Target, a PE-PGRS virulence associated protein: MELGMIIPNVMLGGIPIVIHGGAPQCQYQAVDGGVERLRLSGGAAVQMTHWRKTAITISGSGWIGTGMLGLDFDSPLELRCNASLGVSGRTAADRVFTIPGEVRPDAGPWGLALVGREWVRTDVSSAGQVITVSEIPGAQLYRVEWWPLFHVFASIPPEALDSSNNSRTWQIVAEEI

Starting antibody Fv: VH: QVQLQESGPGLVKPSETLSLTCTVSGFLVGYYDWHWVRQAPGKGLEWLGVIFIEGRTDYNTPFTSRLTISVDTSKNQFSLKLSSVTAADTAVYYCARSFNMVLDHWGQGTLVTVSS VL: EIVLTQSPDFQSVTPKEKVTITCRASQSRLYFLHWYQQKPDQSPKLLIKHVTKLESGIPSRFSGSGSGTDFTLTINSLEAEDAATYYCQQGDKYPWTFGQGTKLEIK

This is the structural model for those sequences.
Amino acid sequence: MELGMIIPNVMLGGIPIVIHGGAPQCQYQAVDGGVERLRLSGGAAVQMTHWRKTAITISGSGWIGTGMLGLDFDSPLELRCNASLGVSGRTAADRVFTIPGEVRPDAGPWGLALVGREWVRTDVSSAGQVITVSEIPGAQLYRVEWWPLFHVFASIPPEALDSSNNSRTWQIVAEEI
Amino acid sequence: QVQLQESGPGLVKPSETLSLTCTVSGFLVGYYDWHWVRQAPGKGLEWLGVIFIEGRTDYNTPFTSRLTISVDTSKNQFSLKLSSVTAADTAVYYCARSFNMVLDHWGQGTLVTVSS
Amino acid sequence: EIVLTQSPDFQSVTPKEKVTITCRASQSRLYFLHWYQQKPDQSPKLLIKHVTKLESGIPSRFSGSGSGTDFTLTINSLEAEDAATYYCQQGDKYPWTFGQGTKLEIK
């Protein structure tokens, strides 16, 4: 969605990931194993949800630089992402949202309004975890988007740490704690 | 070697604006998050606020109406302004860097006294 | 806001003894809980980060432990230079907060 926004750097453990070929790409998926299904006597099923967590894949190419060599990957790391998440309303009356999860602290959420055939950026206001999108005349729908924050354990593949790597691709895998 | 150094007037009159600058050497100010923390004489540490890499700020609740933190990348500095000061704002003011959600580098601190 | 409560407020300790300082949080599941040492007329100095991780250059007699709401700084054979005020601090949620401090003195 082209809205004239400056996309922030991915930050892992306080260090920006800056590569020659542009920005790395974040992808999000659920971590398997936090949901358990059991059969009771008589054959009925019960689903137990112990936890729901996100796995993050950060893809890029080339050498990532020496800054990442100083990180302690045995410690929890802050991860500020550059791929947006969002929630939409169902009607023009839906302008109040609750963001599920955490927003990166250095870039706040933003609102979008569907006017005609185009999404336009509009302001938001926050009261605690409740986000209200500013009304735009003629808007059909509203949406809130944000860049997420995670607290993770992560690993860096050897290709990203190789100072001779000009163009080979790599993936950093991070899992929410 | 990274160094943070606070500077500014040591004496400020009540109702005026306290203004401090932190000069950073060894790192570029635009690549990290920067904090202000204060400590009234004989008291504990109080977190005031942060300025993030992208320029967004977050202030501790008692200070949201009076506190401004800003950055000047051309001088490699960040600053604090606290308006409408009273004697309760007398404290040692520290600038600090955060790295992976911990304050790992601190300035030496500068005492600011609010008195008429 | 996450409130951190330290115990004790003050302790007078004999050299070579083990010292334990506790920090209790008003909210659970903190991962970014840190300990700082502050000597008179000095800036705070990071000792322990992320609950258990010893900062580079800090003597191994210092250690951190804990989980959930209860965290502990331990000094395993107190040295005279350890007389200071110790603070816990959480970096999990803004606003960041400090404990009220624990002053250690040498008998």

Numbering is sequential along each chain. Antibody residues carry a VH or VL prefix, and all others belong to the target. The structures and binding outcomes described here all come from computation, and none has been measured.

The site combines strand residues L77, E78, R80, H151 and F153 with loops around G13, P76 and P105. In the starting model, CDR-H3 reaches from G13 to H151, CDR-H2 covers P105 to A107, and CDR-L1 lies against P76. Salt bridges join VH D33 to R80 and VL K53 to D72. Each trial is compared with the parent sequence, the best design up to that point.

## Trial 1: VH D33Y and VH E54M

Against the target, VH D33Y with VH E54M makes for a far worse predicted binder. In the parent sequence, VH D33 pairs with R80, while VH E54 lies against P8 and the like-charged D106. The variant cannot be placed reliably. Losing the salt bridge is a plausible cause, but the two changes are not tested separately.

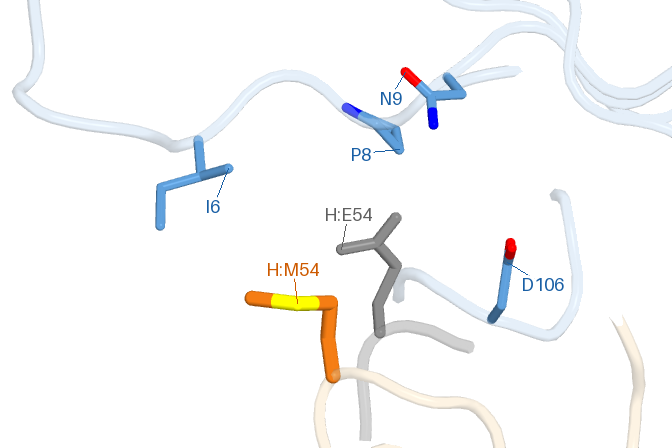
VH E54M, overlaid on the parent pose near target I6, P8, N9 and D106, with the old side chain gray, the new one orange and target residues blue. Throughout, dashed lines are the polar contacts of just the one model drawn; the text follows the consensus of the predictions, so the two can differ.

## Trial 2: VH F52H and VL F32N

Our model suggests that VH F52H with VL F32N greatly hinders recognition of the target. VH F52 rests on P105 and D106, and VL F32 on P76, L77 and H151. Both replacements are smaller and more polar, and no dependable pose results. Either could weaken hydrophobic packing over a proline.

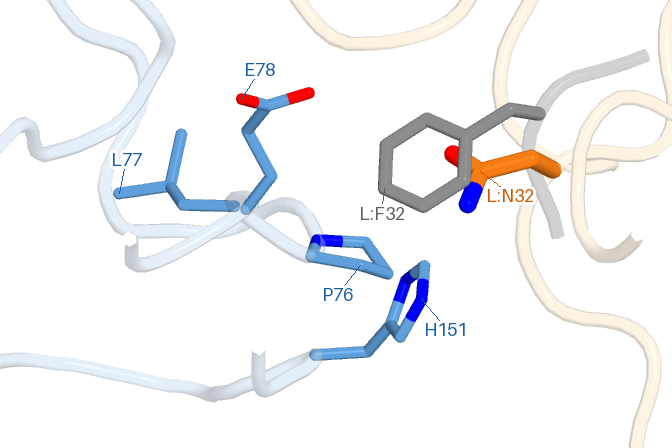
VL F32N with target P76, L77, E78 and H151.

## Trial 3: VH N100L

Predicted binding after VH N100L is sharply reduced. VH N100 fits against G13 and L77 and hydrogen-bonds to the backbone of P76 and E78. Leucine is similar in size, but its side chain cannot make such bonds, which may be why the variant's placement is uncertain.

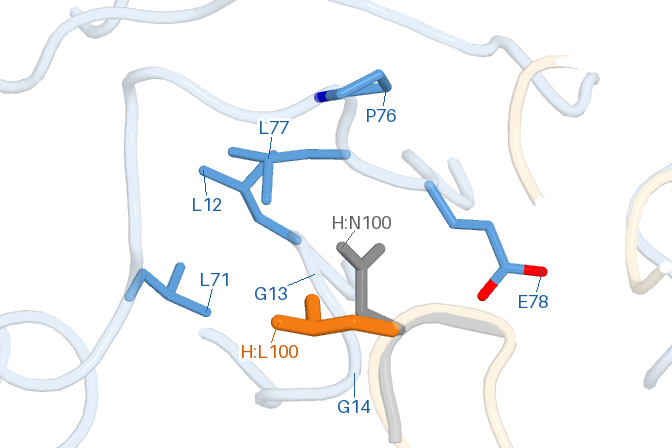
VH N100L, overlaid on the parent pose among target L12, G13, G14, L71, P76, L77 and E78.

## Trial 4: VH M101H

VH M101H is expected to make a much poorer binder. The methionine lies against E78 and H151, whereas the histidine variant yields no trustworthy complex. A rigid, polar ring may fit badly where a flexible, nonpolar chain sits.

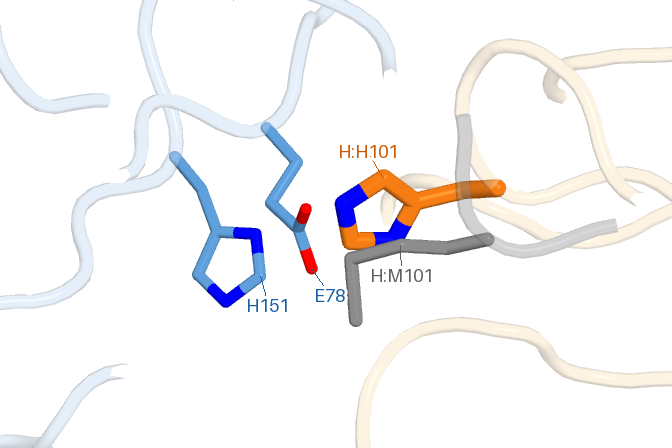
VH M101H beside target E78 and H151.

## Trial 5: VH F52M

The model suggests that VH F52M severely impairs recognition. With the ring over P105 and D106 replaced, the antibody has no well-defined position. Methionine is also hydrophobic, so the flat aromatic shape probably matters here.

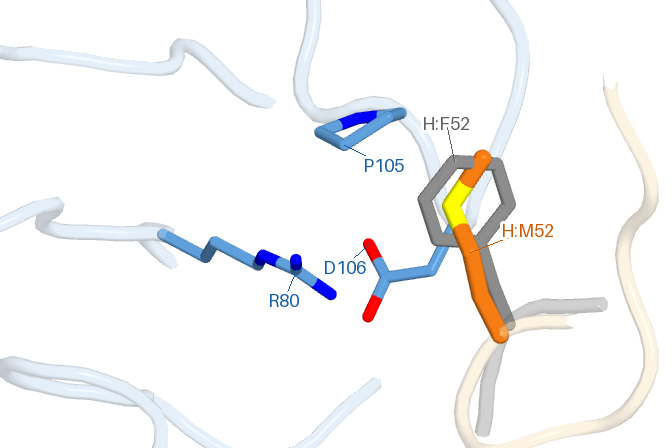
VH F52M with target R80, P105 and D106.

## Trial 6: VH F52A

After VH F52A, computed binding falls steeply. Alanine leaves only a methyl group where the ring meets P105 and D106, and the pose is again unreliable. Lost packing surface is the likely explanation.

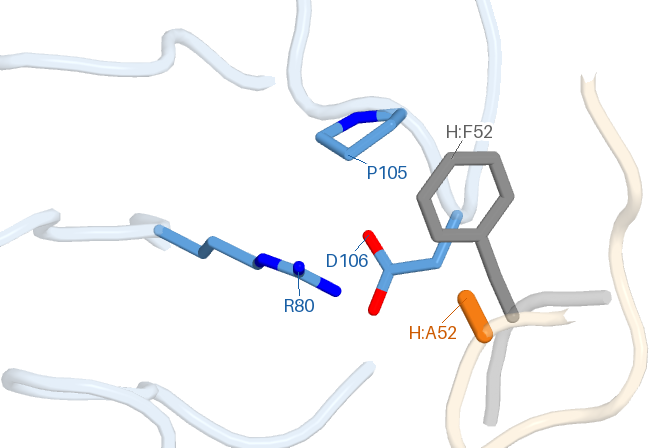
VH F52A near target R80, P105 and D106.

## Trial 7: VH N100H

VH N100H makes for a far weaker binder in the model. Histidine can form hydrogen bonds, yet no convincing pose emerges. Taken with the leucine result, this suggests that the backbone of P76 and E78 calls for the particular size and geometry of asparagine's amide.

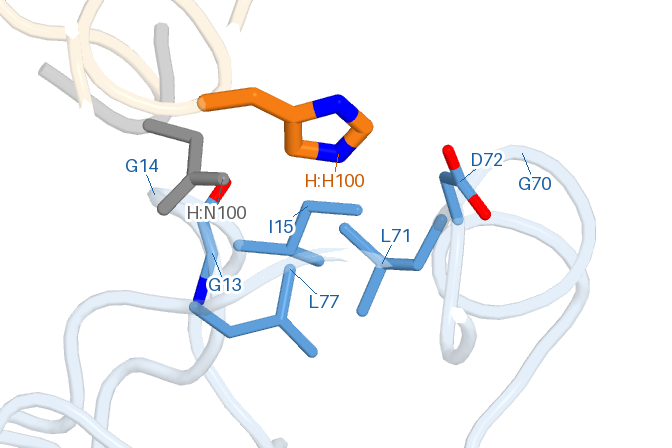
VH N100H among target G13, G14, I15, G70, L71, D72 and L77.

## Trial 8: VH Y31D and VL K93T

Our model suggests that VH Y31D with VL K93T enhances recognition of the target. VH Y31 only grazes G14, as VL K93 does E102, and neither replacement holds a steady contact. Elsewhere, VL H50 comes to rest on P76 and VH E54 eases away from D106. These contacts do not clearly explain the gain, and neither change can take the credit alone. Both enter the parent sequence.

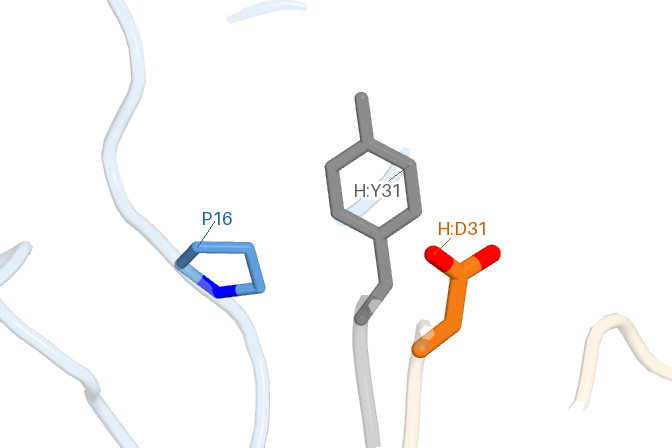
VH Y31D with target P16.

## Trial 9: VL K53N

Modelled binding after VL K53N is reduced. The lysine's salt bridge with D72 gives way to a hydrogen bond from asparagine to S75. The neutral contact apparently does not make up for the charge pair, so VL K53 stays.

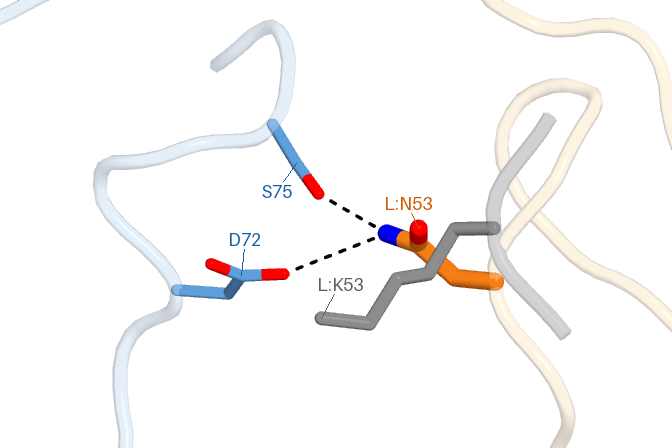
VL K53N beside target D72 and S75.

## Trial 10: VH R56E and VL Y94F

Together, VH R56E and VL Y94F make for a worse predicted binder. VH R56 touches D106 and A107, while the glutamate keeps only D106, and VH E54 also moves back against that aspartate. VL F94 retains the tyrosine's contact with P105. Crowding negative charge around D106 may be the cost, although the lost hydroxyl cannot be ruled out. Neither change is kept.

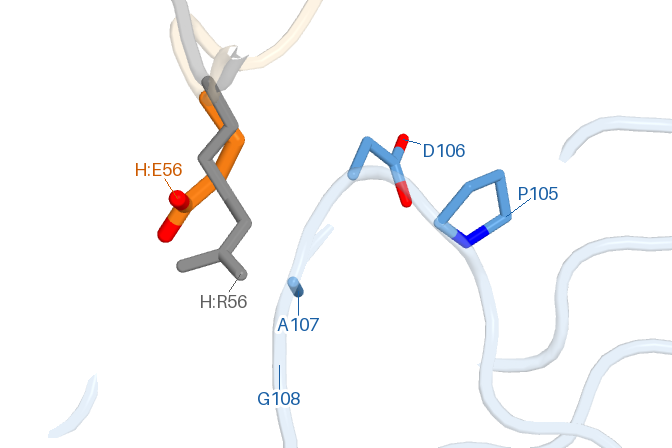
VH R56E along target P105, D106, A107 and G108.

## Trial 11: VH F52N

The model indicates that VH F52N strongly hinders recognition. A small polar amide replaces the ring on P105 and D106, leaving no credible pose. As with methionine and alanine, the missing aromatic face is probably responsible.

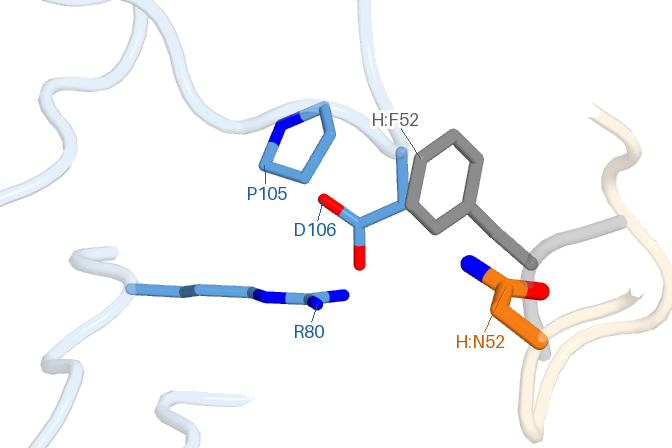
VH F52N beside target R80, P105 and D106.

## Trial 12: VH M101L

Predicted binding after VH M101L is greatly improved. Leucine meets the same residues as methionine, E78 and H151, and VH R56 gains a hydrogen bond to the backbone of P105. A branched, less flexible hydrophobic chain may fill this space more snugly than methionine, without the polarity of histidine. The change joins the parent sequence.

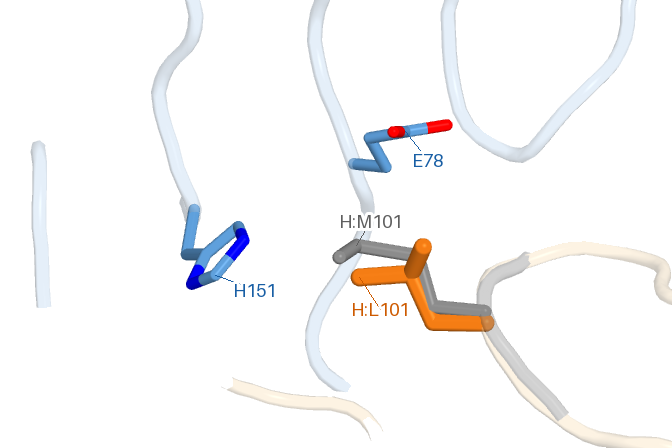
VH M101L beside target E78 and H151.

## Trial 13: VL Y31H

VL Y31H makes for an essentially unchanged binder in the model. In the current parent sequence the tyrosine touches P76, F153 and I177, and histidine keeps P76 and I177. VH F99 picks up L71, while VH R56 loses its hydrogen bond to P105. These shifts may be minor or may offset each other, and the tyrosine is retained.

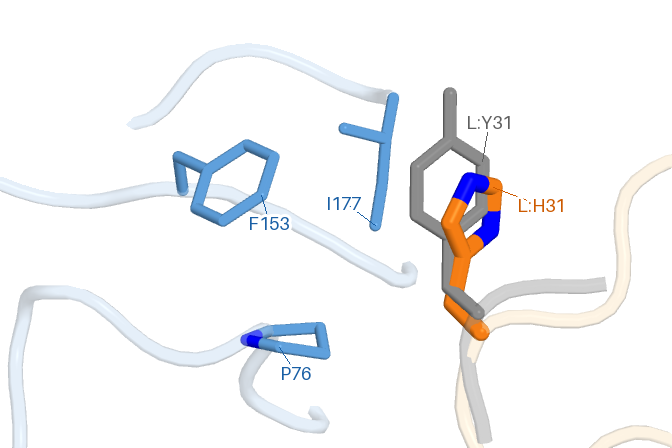
VL Y31H with target P76, F153 and I177.

## Trial 14: VH E54L

Our model suggests that VH E54L improves recognition. The glutamate only brushes D106, whereas leucine settles against it. VH I53 also reaches D106, and VH R56 gains G108 while losing its hydrogen bond to the P105 backbone. Removing a like charge plausibly lets CDR-H2 sit closer to this loop. The change is carried into the parent sequence.

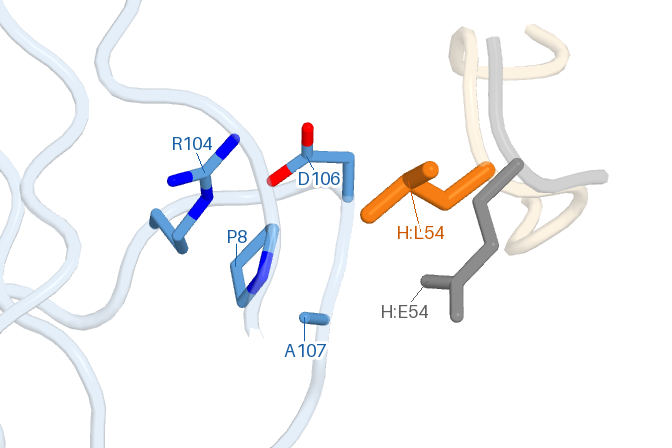
VH E54L near target P8, R104, D106 and A107.

## Trial 15: VL Y31M

After VL Y31M, computed binding is about the same. Methionine covers P76, F153 and I177 just as tyrosine does, which suggests that this patch does not require a ring. The parent sequence stands.

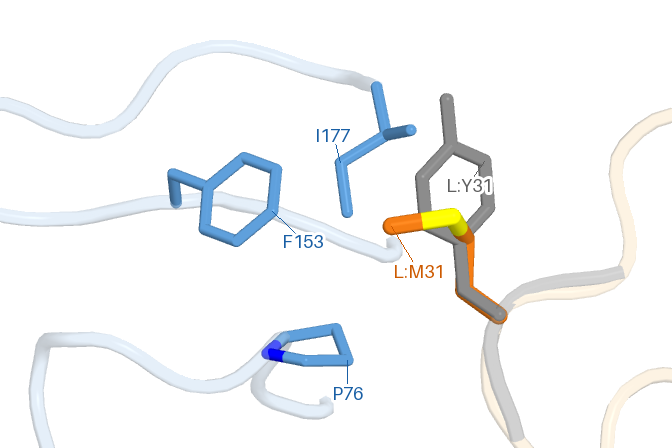
VL Y31M with target P76, F153 and I177.

## Trial 16: VL D92E

VL D92E is predicted to make a comparable binder. The aspartate scarcely reaches H151, while the longer glutamate lies against it with the same charge. The added contact seems to be worth little, and the change is not adopted.

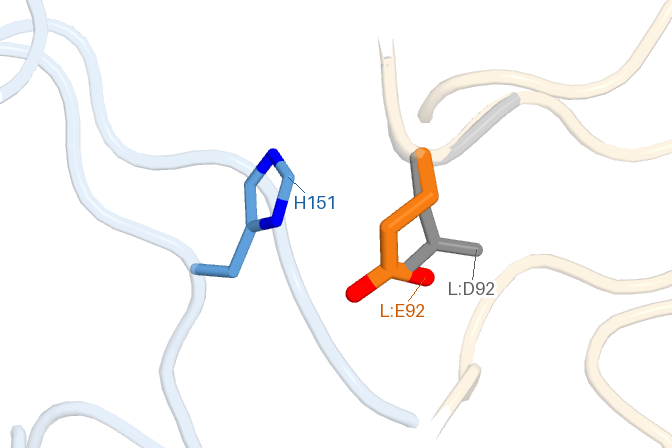
VL D92E beside target H151.

## The resulting design and the site's preferences

The best design overall carries VH Y31D, VH E54L, VH M101L and VL K93T. It is predicted to bind far better than the start, and its interface is modelled with confidence.

Its sequence: VH: QVQLQESGPGLVKPSETLSLTCTVSGFLVGDYDWHWVRQAPGKGLEWLGVIFILGRTDYNTPFTSRLTISVDTSKNQFSLKLSSVTAADTAVYYCARSFNLVLDHWGQGTLVTVSS VL: EIVLTQSPDFQSVTPKEKVTITCRASQSRLYFLHWYQQKPDQSPKLLIKHVTKLESGIPSRFSGSGSGTDFTLTINSLEAEDAATYYCQQGDTYPWTFGQGTKLEIK

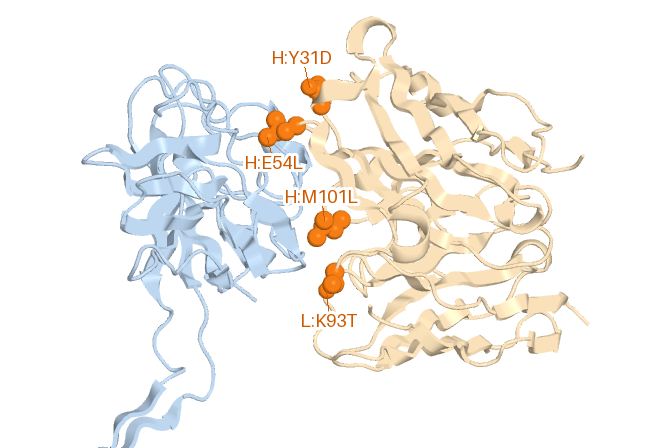
The whole final complex, with the target pale blue, the antibody pale orange and the side chains that differ from the start as orange spheres.

The predictions favor phenylalanine at VH 52 over P105, asparagine at VH 100 to bond with the backbone of P76 and E78, and leucine at VH 101 against E78 and H151. They also favor an uncharged leucine at VH 54 beside D106 and a positive charge at VL 53 facing D72.

VH D33 opposite R80, VH R56 along the D106 loop and VL F32 over P76 look worth preserving, though each is altered only alongside another change. VH D31 and VL T93 are likewise supported only as a pair. There is more freedom at VL 31, which accepts tyrosine, histidine or methionine, and at VL 92, which accepts either acidic residue.

The predictions argue against removing the ring at VH 52, swapping the amide at VH 100 for leucine or histidine, putting a polar ring at VH 101, giving up the salt bridges, or placing acidic side chains next to D106.